# Mutations in a nanobody designed against probable cold shock protein A

Target, probable cold shock protein A from Mycobacteriales: MAQGTVKWFNAEKGFGFIAPDDGSSDVFVHYSEIQGSGFRTLEENQKVEFEIGEGAKGPQAQNVTAL

Starting nanobody (VHH), numbered sequentially along the chain: EVQLVESGGGLVQPGGSLRLSCAASGRTLSGYDTAWFRQAPGQEREFVAGILVDVDYRLYADSVRGRFTNSRDNSKNTLYLQMNSLRAEDTAVYYCAAIGSDVDYYPFDYDSYDYWGQGTLVTVSS

Co-folded model of the target and the binder:
């Protein structure tokens, strides 16, 4: 599990990028990986916890949870 | 609605440089997410570099990071791909592409792109 901060997220397009806390390269996030029962969206500067993995369509953040 | 035409491909020695251009017409590129893909013989198209318009955010495949630089000149409605330190494995047809207004975008996936150029060949050989 990694932690990071949402750099930006575009709810209309359904994706964004997370800046990891360890300073590594930004990680792509698709809305389908956002955990929770409500709207699948993220806010700029939102703190998150996530896994880095390989999706079927390329590398991405998985199991993204707002902190 | 947008037409894309690539140019700038050619033969170059390993370690050399090329700059590709992608001229757009019909509509301005300023409203579109765009990317460069490439396809070597017998291979699937692979993502090379992209620009996400809303935040002017540039993406690179790991294989080209640090060697290629993409950019956009909105006044000329043109994308550029500066390719440095070229290697034999960079040999491919290079395509520029643009995403329309569909949902469920995956910027690394060629299936997400609606508009394509015809391609320009880059050959890196001794």
């Amino acid at each position: 599990m990694a932690q990071g901060t949402v750099k930006w997220f575009n709810a209309e397009k359904g994706f964004g990028f997370i800046a990891p806390d360890d300073g590594s390269s930004d990680v792509f996030v698709h809305y389908s990986e956002i955990q929770g029962s409500g709207f699948r969206t993220l806010e700029e500067n939102q703190k998150v916890e996530f896994e880095i993995g390989e999706g079927a369509k390329g590398p991405q953040a998985q199991n993204v949870t707002a902190l | 609605e947008v037409q894309l035409v690539e140019s700038g491909g050619g033969l170059v020695q390993p370690g050399g440089s090329l700059r590709l251009s992608c001229a757009a017409s019909g509509r301005t590129l300023s409203g579109y997410d765009t990317a460069w893909f490439r396809q070597a013989p017998g291979q699937e198209r692979e993502f090379v570099a992209g620009i996400l318009v809303d935040v002017d955010y540039r993406l690179y495949a790991d294989s080209v990071r640090g060697r290629f630089t993409n950019s956009r000149d909105n006044s000329k409605n043109t994308l550029y791909l500066q390719m440095n330190s070229l290697r034999a494995e960079d040999t491919a047809v290079y395509y520029c592409a643009a995403i329309g207004s569909d949902v469920d975008y995956y910027p690394f996936d060629y299936d997400s792109y609606d508009y394509w150029g015809q391609g320009t060949l880059v050959t890196v050989s001794s």

All structures and changes in binding described here were predicted computationally, and none was measured.

## Round 1: P107L

P107, in the nanobody's CDR3, lay against target F28 and was replaced with leucine. Predicted affinity fell relative to the parent (the best design so far, here the starting sequence), and the mutation was dropped. The mutant could not be placed reliably on the target, so its contacts are unknown. Proline restricts the backbone and may have held the loop in a shape suited to this aromatic surface.

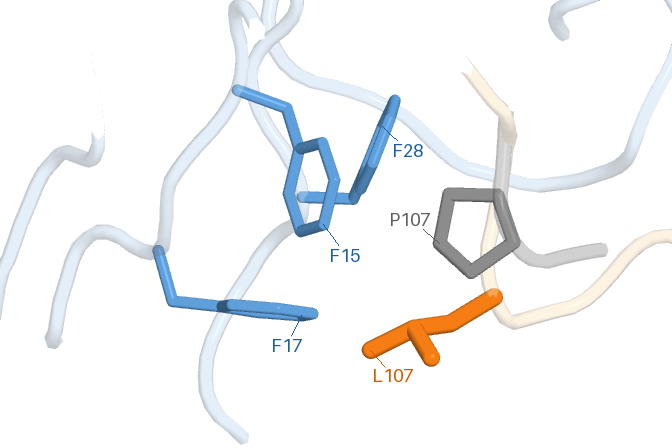
P107L near target F15, F17 and F28, with the old side chain in gray, the new one in orange and target residues in blue. Only one of the repeated predictions is pictured each time, with dashes for its possible hydrogen bonds; a bond that most other predictions lack is treated as absent in the text.

## Round 2: Y105L

Y105 in CDR3 rested on target K13 and F15. Exchanging it for leucine left predicted affinity about the same, and the parent was retained. L105 covered the same residues and formed a main-chain hydrogen bond with K13. A sizeable nonpolar side chain seemed sufficient here, with no evident need for a ring.

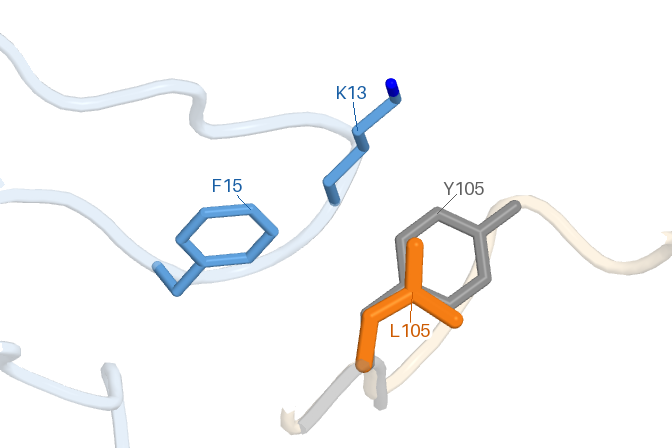
Y105L beside target K13 and F15.

## Round 3: D104G

This mutation removed the side chain of CDR3 residue D104, which was hydrogen-bonded to target H30. The predicted effect was neutral, and the parent stayed in place. G104 lost the H30 bond, but its backbone bonded to that of target K13, so one polar contact may have compensated for another.

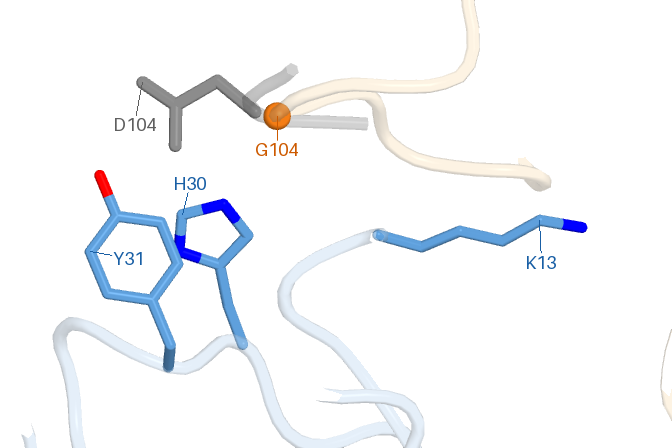
D104G with target K13, H30 and Y31.

## Round 4: D54S

D54 in CDR2 formed a hydrogen bond with target N10 and a salt bridge with target K13. With serine in its place, the modelled interface was of similar quality, and the mutation was not adopted. The mutant's pose was too uncertain to assign contacts. Because serine cannot form a salt bridge, the result tentatively suggested that this charge was dispensable.

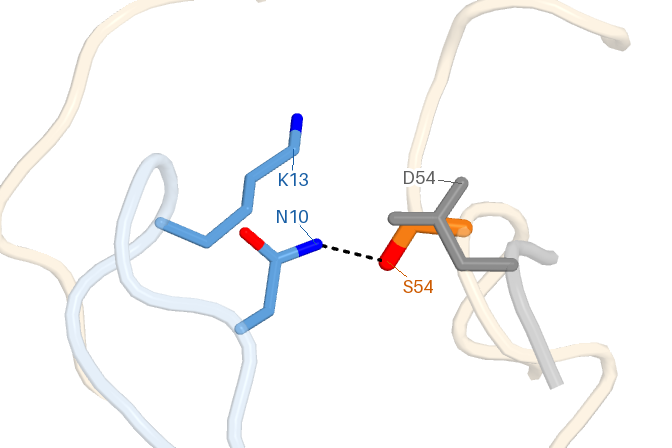
D54S near target N10 and K13.

## Round 5: V53L

V53, a CDR2 residue that only grazed target K13, was lengthened to leucine. Predicted affinity rose, and V53L became part of the parent. L53 itself still made only marginal contact with K13. Elsewhere, the backbone of nanobody S101 gained a hydrogen bond to K13, while nanobody D54 lost its bond to target N10. The benefit may therefore have been indirect, arising from a small adjustment of the loops around the lysine.

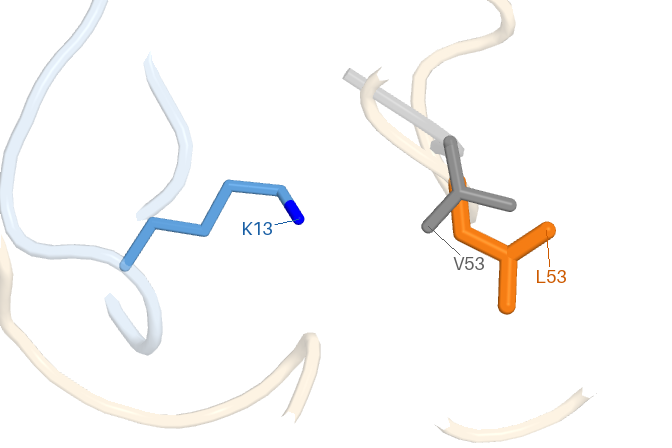
V53L next to target K13.

## Round 6: L59M and Y105S

L59 in CDR2, which contacted target F17, became methionine, and Y105 in CDR3, which lay on target F15, became serine. The pair produced a predicted loss and was discarded. M59 kept the F17 contact, whereas S105 only skimmed target K13, F15 and F28. Within the nanobody, D54 regained its bond to target N10 and S101 lost its bond to K13. Reduced nonpolar bulk at 105 would fit the earlier tolerance of leucine, although a cost from M59 cannot be excluded.

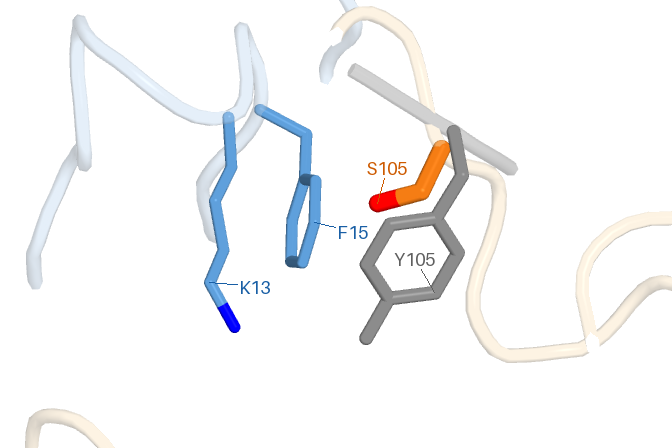
Y105S with target K13 and F15.

## Round 7: D104G

Glycine was tried again at 104, now in the parent carrying L53, where the aspartate still bonded to target H30. This time the modelled interface deteriorated, and D104 was kept. The G104 backbone bonded to both H30 and the main chain of target K13, but the bond from nanobody S101 to K13 disappeared. The parent in round 3 had no such bond to lose, which may explain why the same mutation was tolerated there.

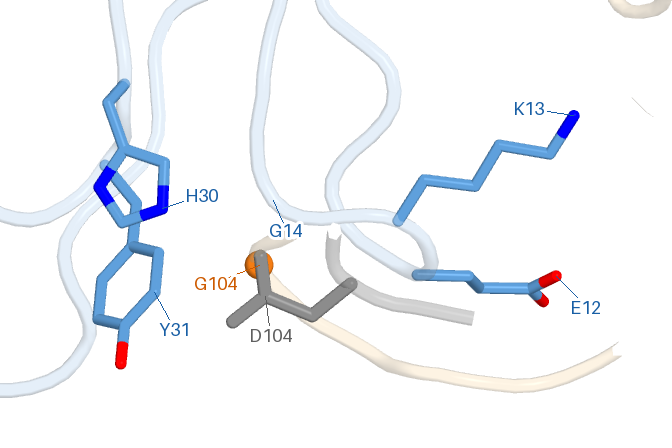
D104G among target E12, K13, G14, H30 and Y31.

## Round 8: D109S

D109 in CDR3 lay against target K57 and formed a salt bridge with it. Substitution with serine was expected to reduce affinity and was not carried forward. S109 still touched the lysine but offered no opposing charge. With the contact preserved and the ion pair gone, the loss was probably electrostatic.

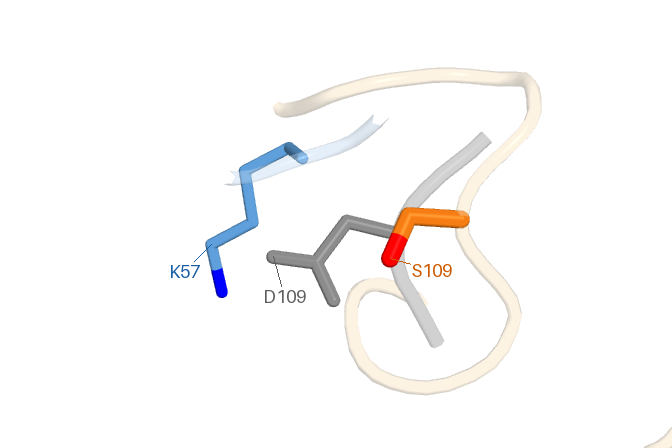
D109S beside target K57.

## Round 9: Y106V

Valine replaced Y106, a CDR3 residue that contacted target F28, H30 and K57 and also hydrogen-bonded to H30. The predicted effect was negative, so the tyrosine remained. No dependable pose was obtained for the mutant. A short, branched side chain probably could not span the surface covered by the ring, although there were no contacts to confirm this.

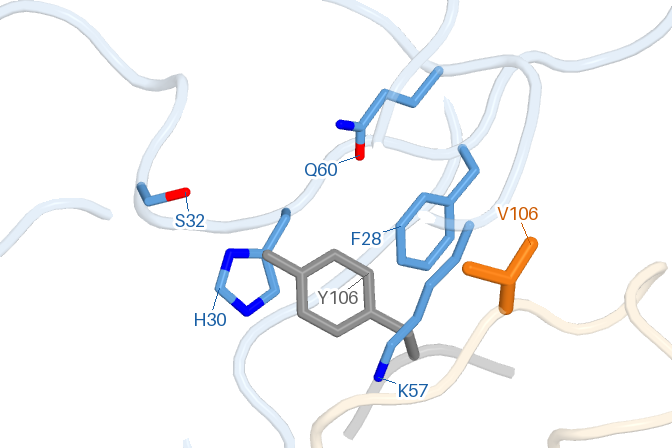
Y106V with target F28, H30, S32, K57 and Q60.

## Round 10: L52F and Y57F

Both mutations placed phenylalanine in CDR2. L52 had rested on target W8 and F15, while Y57 had contacted target K7, W8 and F17 and hydrogen-bonded to target D26. Predicted affinity fell, and neither mutation was kept. F52 retained the leucine's contacts and also reached F17, and F57 preserved the tyrosine's packing but lost the D26 bond. The missing hydroxyl or crowding by the larger residue at 52 could have been responsible, but the two were not tested separately.

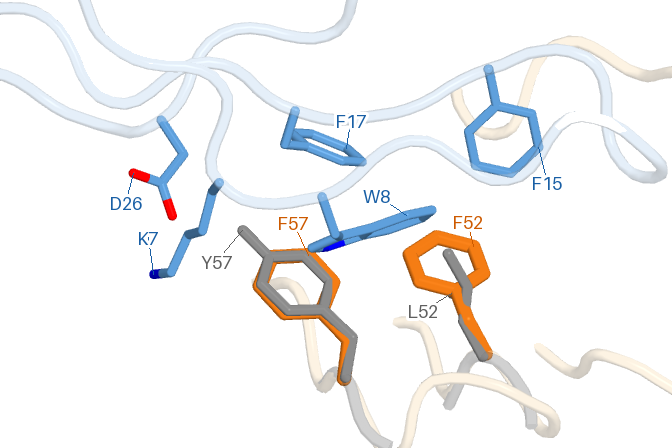
L52F and Y57F against target K7, W8, F15, F17 and D26.

## Round 11: Y106F

Y106, with its ring against target F28, H30 and K57 and its hydrogen bond to H30, was changed to phenylalanine. Predicted affinity was essentially unchanged, and the parent was retained. F106 preserved the packing without the hydrogen bond. Together with the valine result, this suggested that the ring mattered more than the hydroxyl.

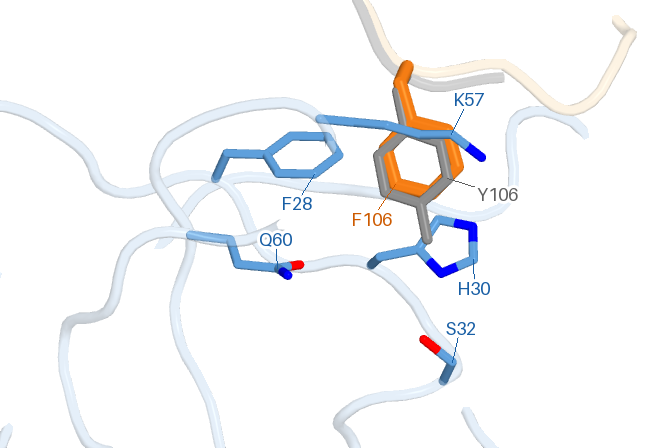
Y106F with target F28, H30, S32, K57 and Q60.

## Round 12: S112E

S112 in CDR3 had no consistent contact with the target and was replaced with glutamate. The modelled interface improved, and this design became the parent. E112 formed a salt bridge with target K57, and nearby CDR3 contacts rearranged. Y106 left target H30, settled against target G58 and bonded to the backbone of target P59. Nanobody P107 gained contact with target F17, while nanobody F108 lost contact with target F28. The longer, acidic side chain probably helped by reaching the lysine, and the repacking may also have contributed.

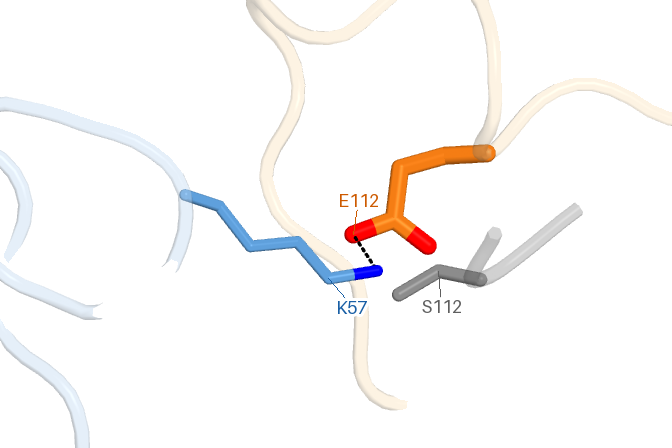
S112E beside target K57.

## Round 13: Y57E

Glutamate was introduced at CDR2 position 57, where tyrosine covered target K7, W8 and F17 and bonded to target D26. The result was a large predicted loss, and the mutation was rejected. E57 retained only the W8 contact. The mutation removed a ring from an aromatic patch and put a negative charge near D26, both of which were probably unfavorable. The nearby positive charge of K7 yielded no salt bridge.

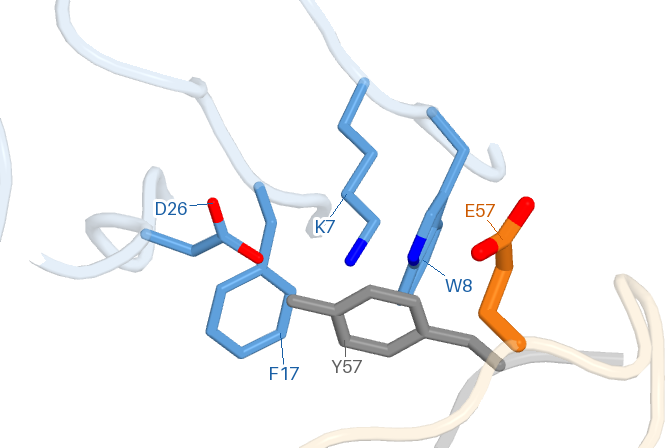
Y57E with target K7, W8, F17 and D26.

## Round 14: L53F

L53 in CDR2, which lightly brushed target K13, was enlarged to phenylalanine. This was expected to reduce affinity, so leucine stayed. F53 made no persistent contact with the target. So small a change in contacts explains little, but the preference for leucine over both valine and phenylalanine suggested that shape mattered more than bulk.

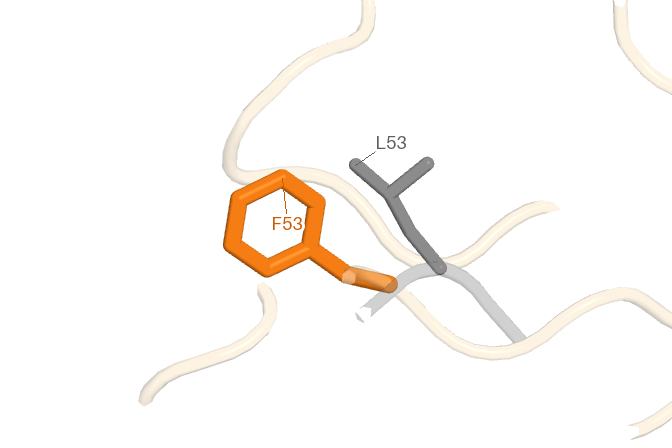
L53F, with no target residue close enough to be drawn.

## Round 15: D102Q

D102 in CDR3, in marginal contact with target E12, became glutamine. Predicted affinity declined, and the parent was unchanged. Q102 only grazed target K13. Nanobody V103 now lay against K13, and nanobody D104 bonded to the K13 main chain and rested on target H30, but the S101 bond to K13 was lost. That bond had also disappeared in rounds 6 and 7, suggesting that alternative contacts around the lysine were poor replacements.

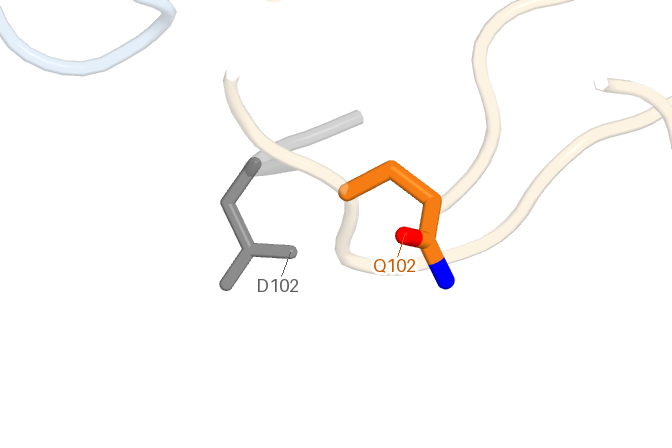
D102Q, with the old binder laid onto the new pose and no target residue close enough to be drawn.

## Round 16: V55I and S101N

V55 in CDR2, which had no stable target contact in this parent, became isoleucine. S101 in CDR3, whose backbone bonded to target K13, became asparagine. Predicted affinity rose sharply, and both mutations entered the parent. I55 likewise made no stable contact, and N101 kept the same backbone bond, so the contacts at these positions did not explain the gain. Better support of the loop conformations was possible, but neither mutation could be credited individually.

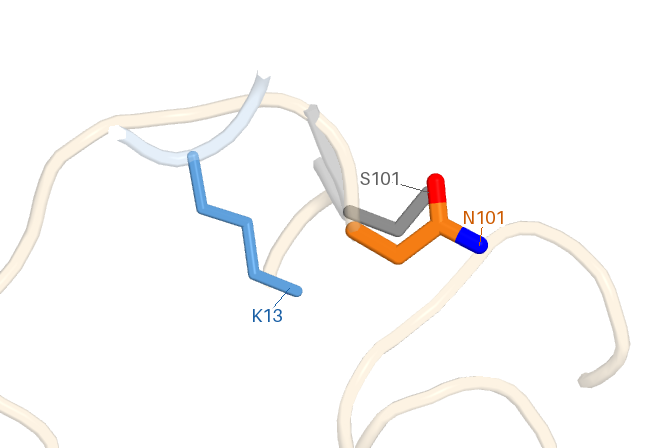
S101N next to target K13.

## Round 17: L52I and L53T

Adjacent CDR2 leucines were replaced with isoleucine and threonine, respectively. L52 contacted target W8 and F15, and L53 by now lay against target W8 and K13. The modelled interface deteriorated markedly, and both leucines were retained. I52 touched W8, K13 and F15, but T53 had no lasting contact. Nanobody I55 gained contact with W8, while framework residue R65 lost its hydrogen bond to the backbone of target G23. Lost packing at 53 was a plausible cause, although branching close to the backbone at either position might also have distorted the loop.

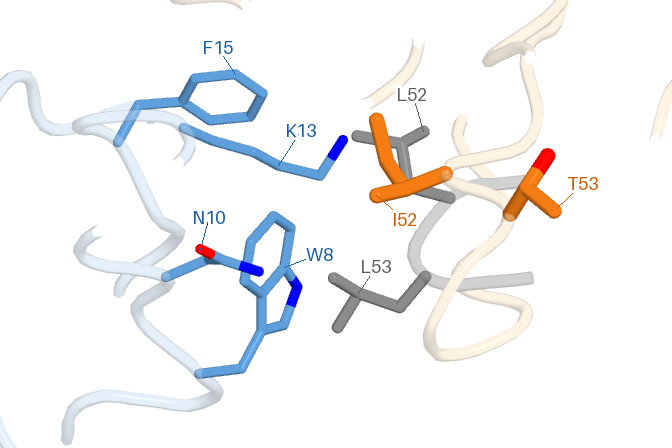
L52I and L53T with target W8, N10, K13 and F15.

## Round 18: D54H and N101S

D54 in CDR2, no longer in regular contact with the target, became histidine. N101, bonded through its backbone to target K13, reverted to serine. The predicted effect was strongly negative, and the pair was discarded. H54 lay against K13 and S101 kept the backbone bond. Nanobody L53 lost its contacts with target W8 and K13, while nanobody I55 gained contact with W8. The histidine may have displaced L53, or the reversion may have undone a benefit of asparagine; this round could not distinguish the two.

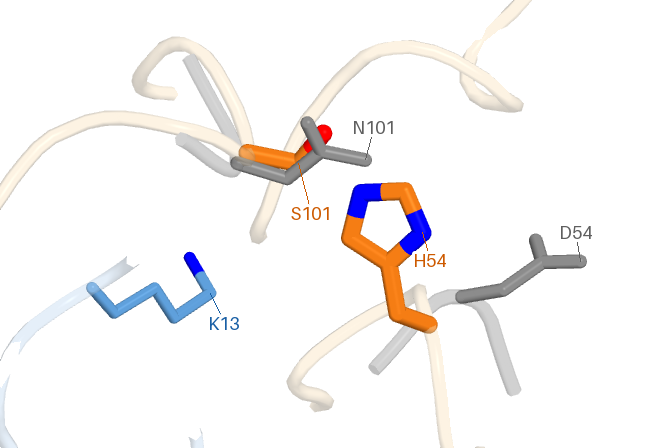
D54H and N101S near target K13.

## Final design

The best design was that of round 16, carrying V53L, V55I, S101N and S112E. Its predicted affinity was far higher than that of the starting nanobody, and its interface was modelled with confidence.

Final sequence: EVQLVESGGGLVQPGGSLRLSCAASGRTLSGYDTAWFRQAPGQEREFVAGILLDIDYRLYADSVRGRFTNSRDNSKNTLYLQMNSLRAEDTAVYYCAAIGNDVDYYPFDYDEYDYWGQGTLVTVSS

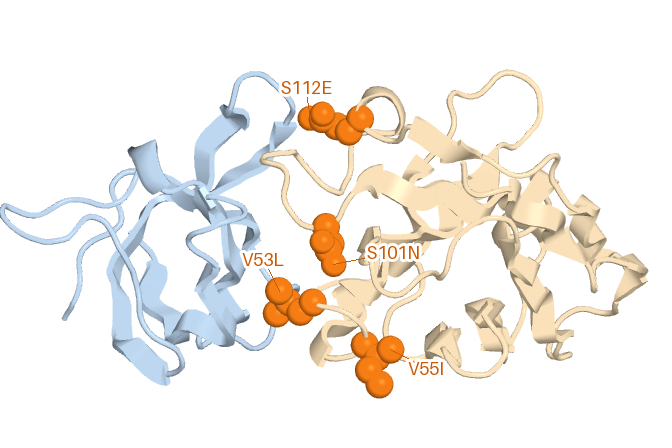
The final complex, with the target in pale blue, the nanobody in pale orange and side chains that differ from the start as orange spheres.

## What the predictions favored

The predictions favored nonpolar coverage of the target's aromatic strand residues W8, F15, F17 and F28. In the final model, CDR2 supplied L52, L53, Y57 and L59, and CDR3 supplied Y105, Y106, P107 and F108. Leucine was preferred at 53, proline at 107 and tyrosine at 57, where it also bonded to target D26. Position 105 accepted tyrosine or leucine, and position 106 accepted tyrosine or phenylalanine.

Polar contacts bordered this patch. Target K13 paired with nanobody D33 and with the backbone at 101, and nanobody D104 bonded to target H30. Framework residues D62 and R65 bonded to target S25 and the G23 backbone, respectively. Target K57 favored an acidic partner, first D109 and, in the final model, E112. I55 and N101 were favored as a pair, for unresolved reasons.

The models argued against glutamate at 57, valine at 106, leucine at 107, phenylalanine at 53 and removal of the acid paired with K57. Mutations that broke the backbone bond from 101 to K13 also lowered predicted affinity, even when new contacts appeared nearby.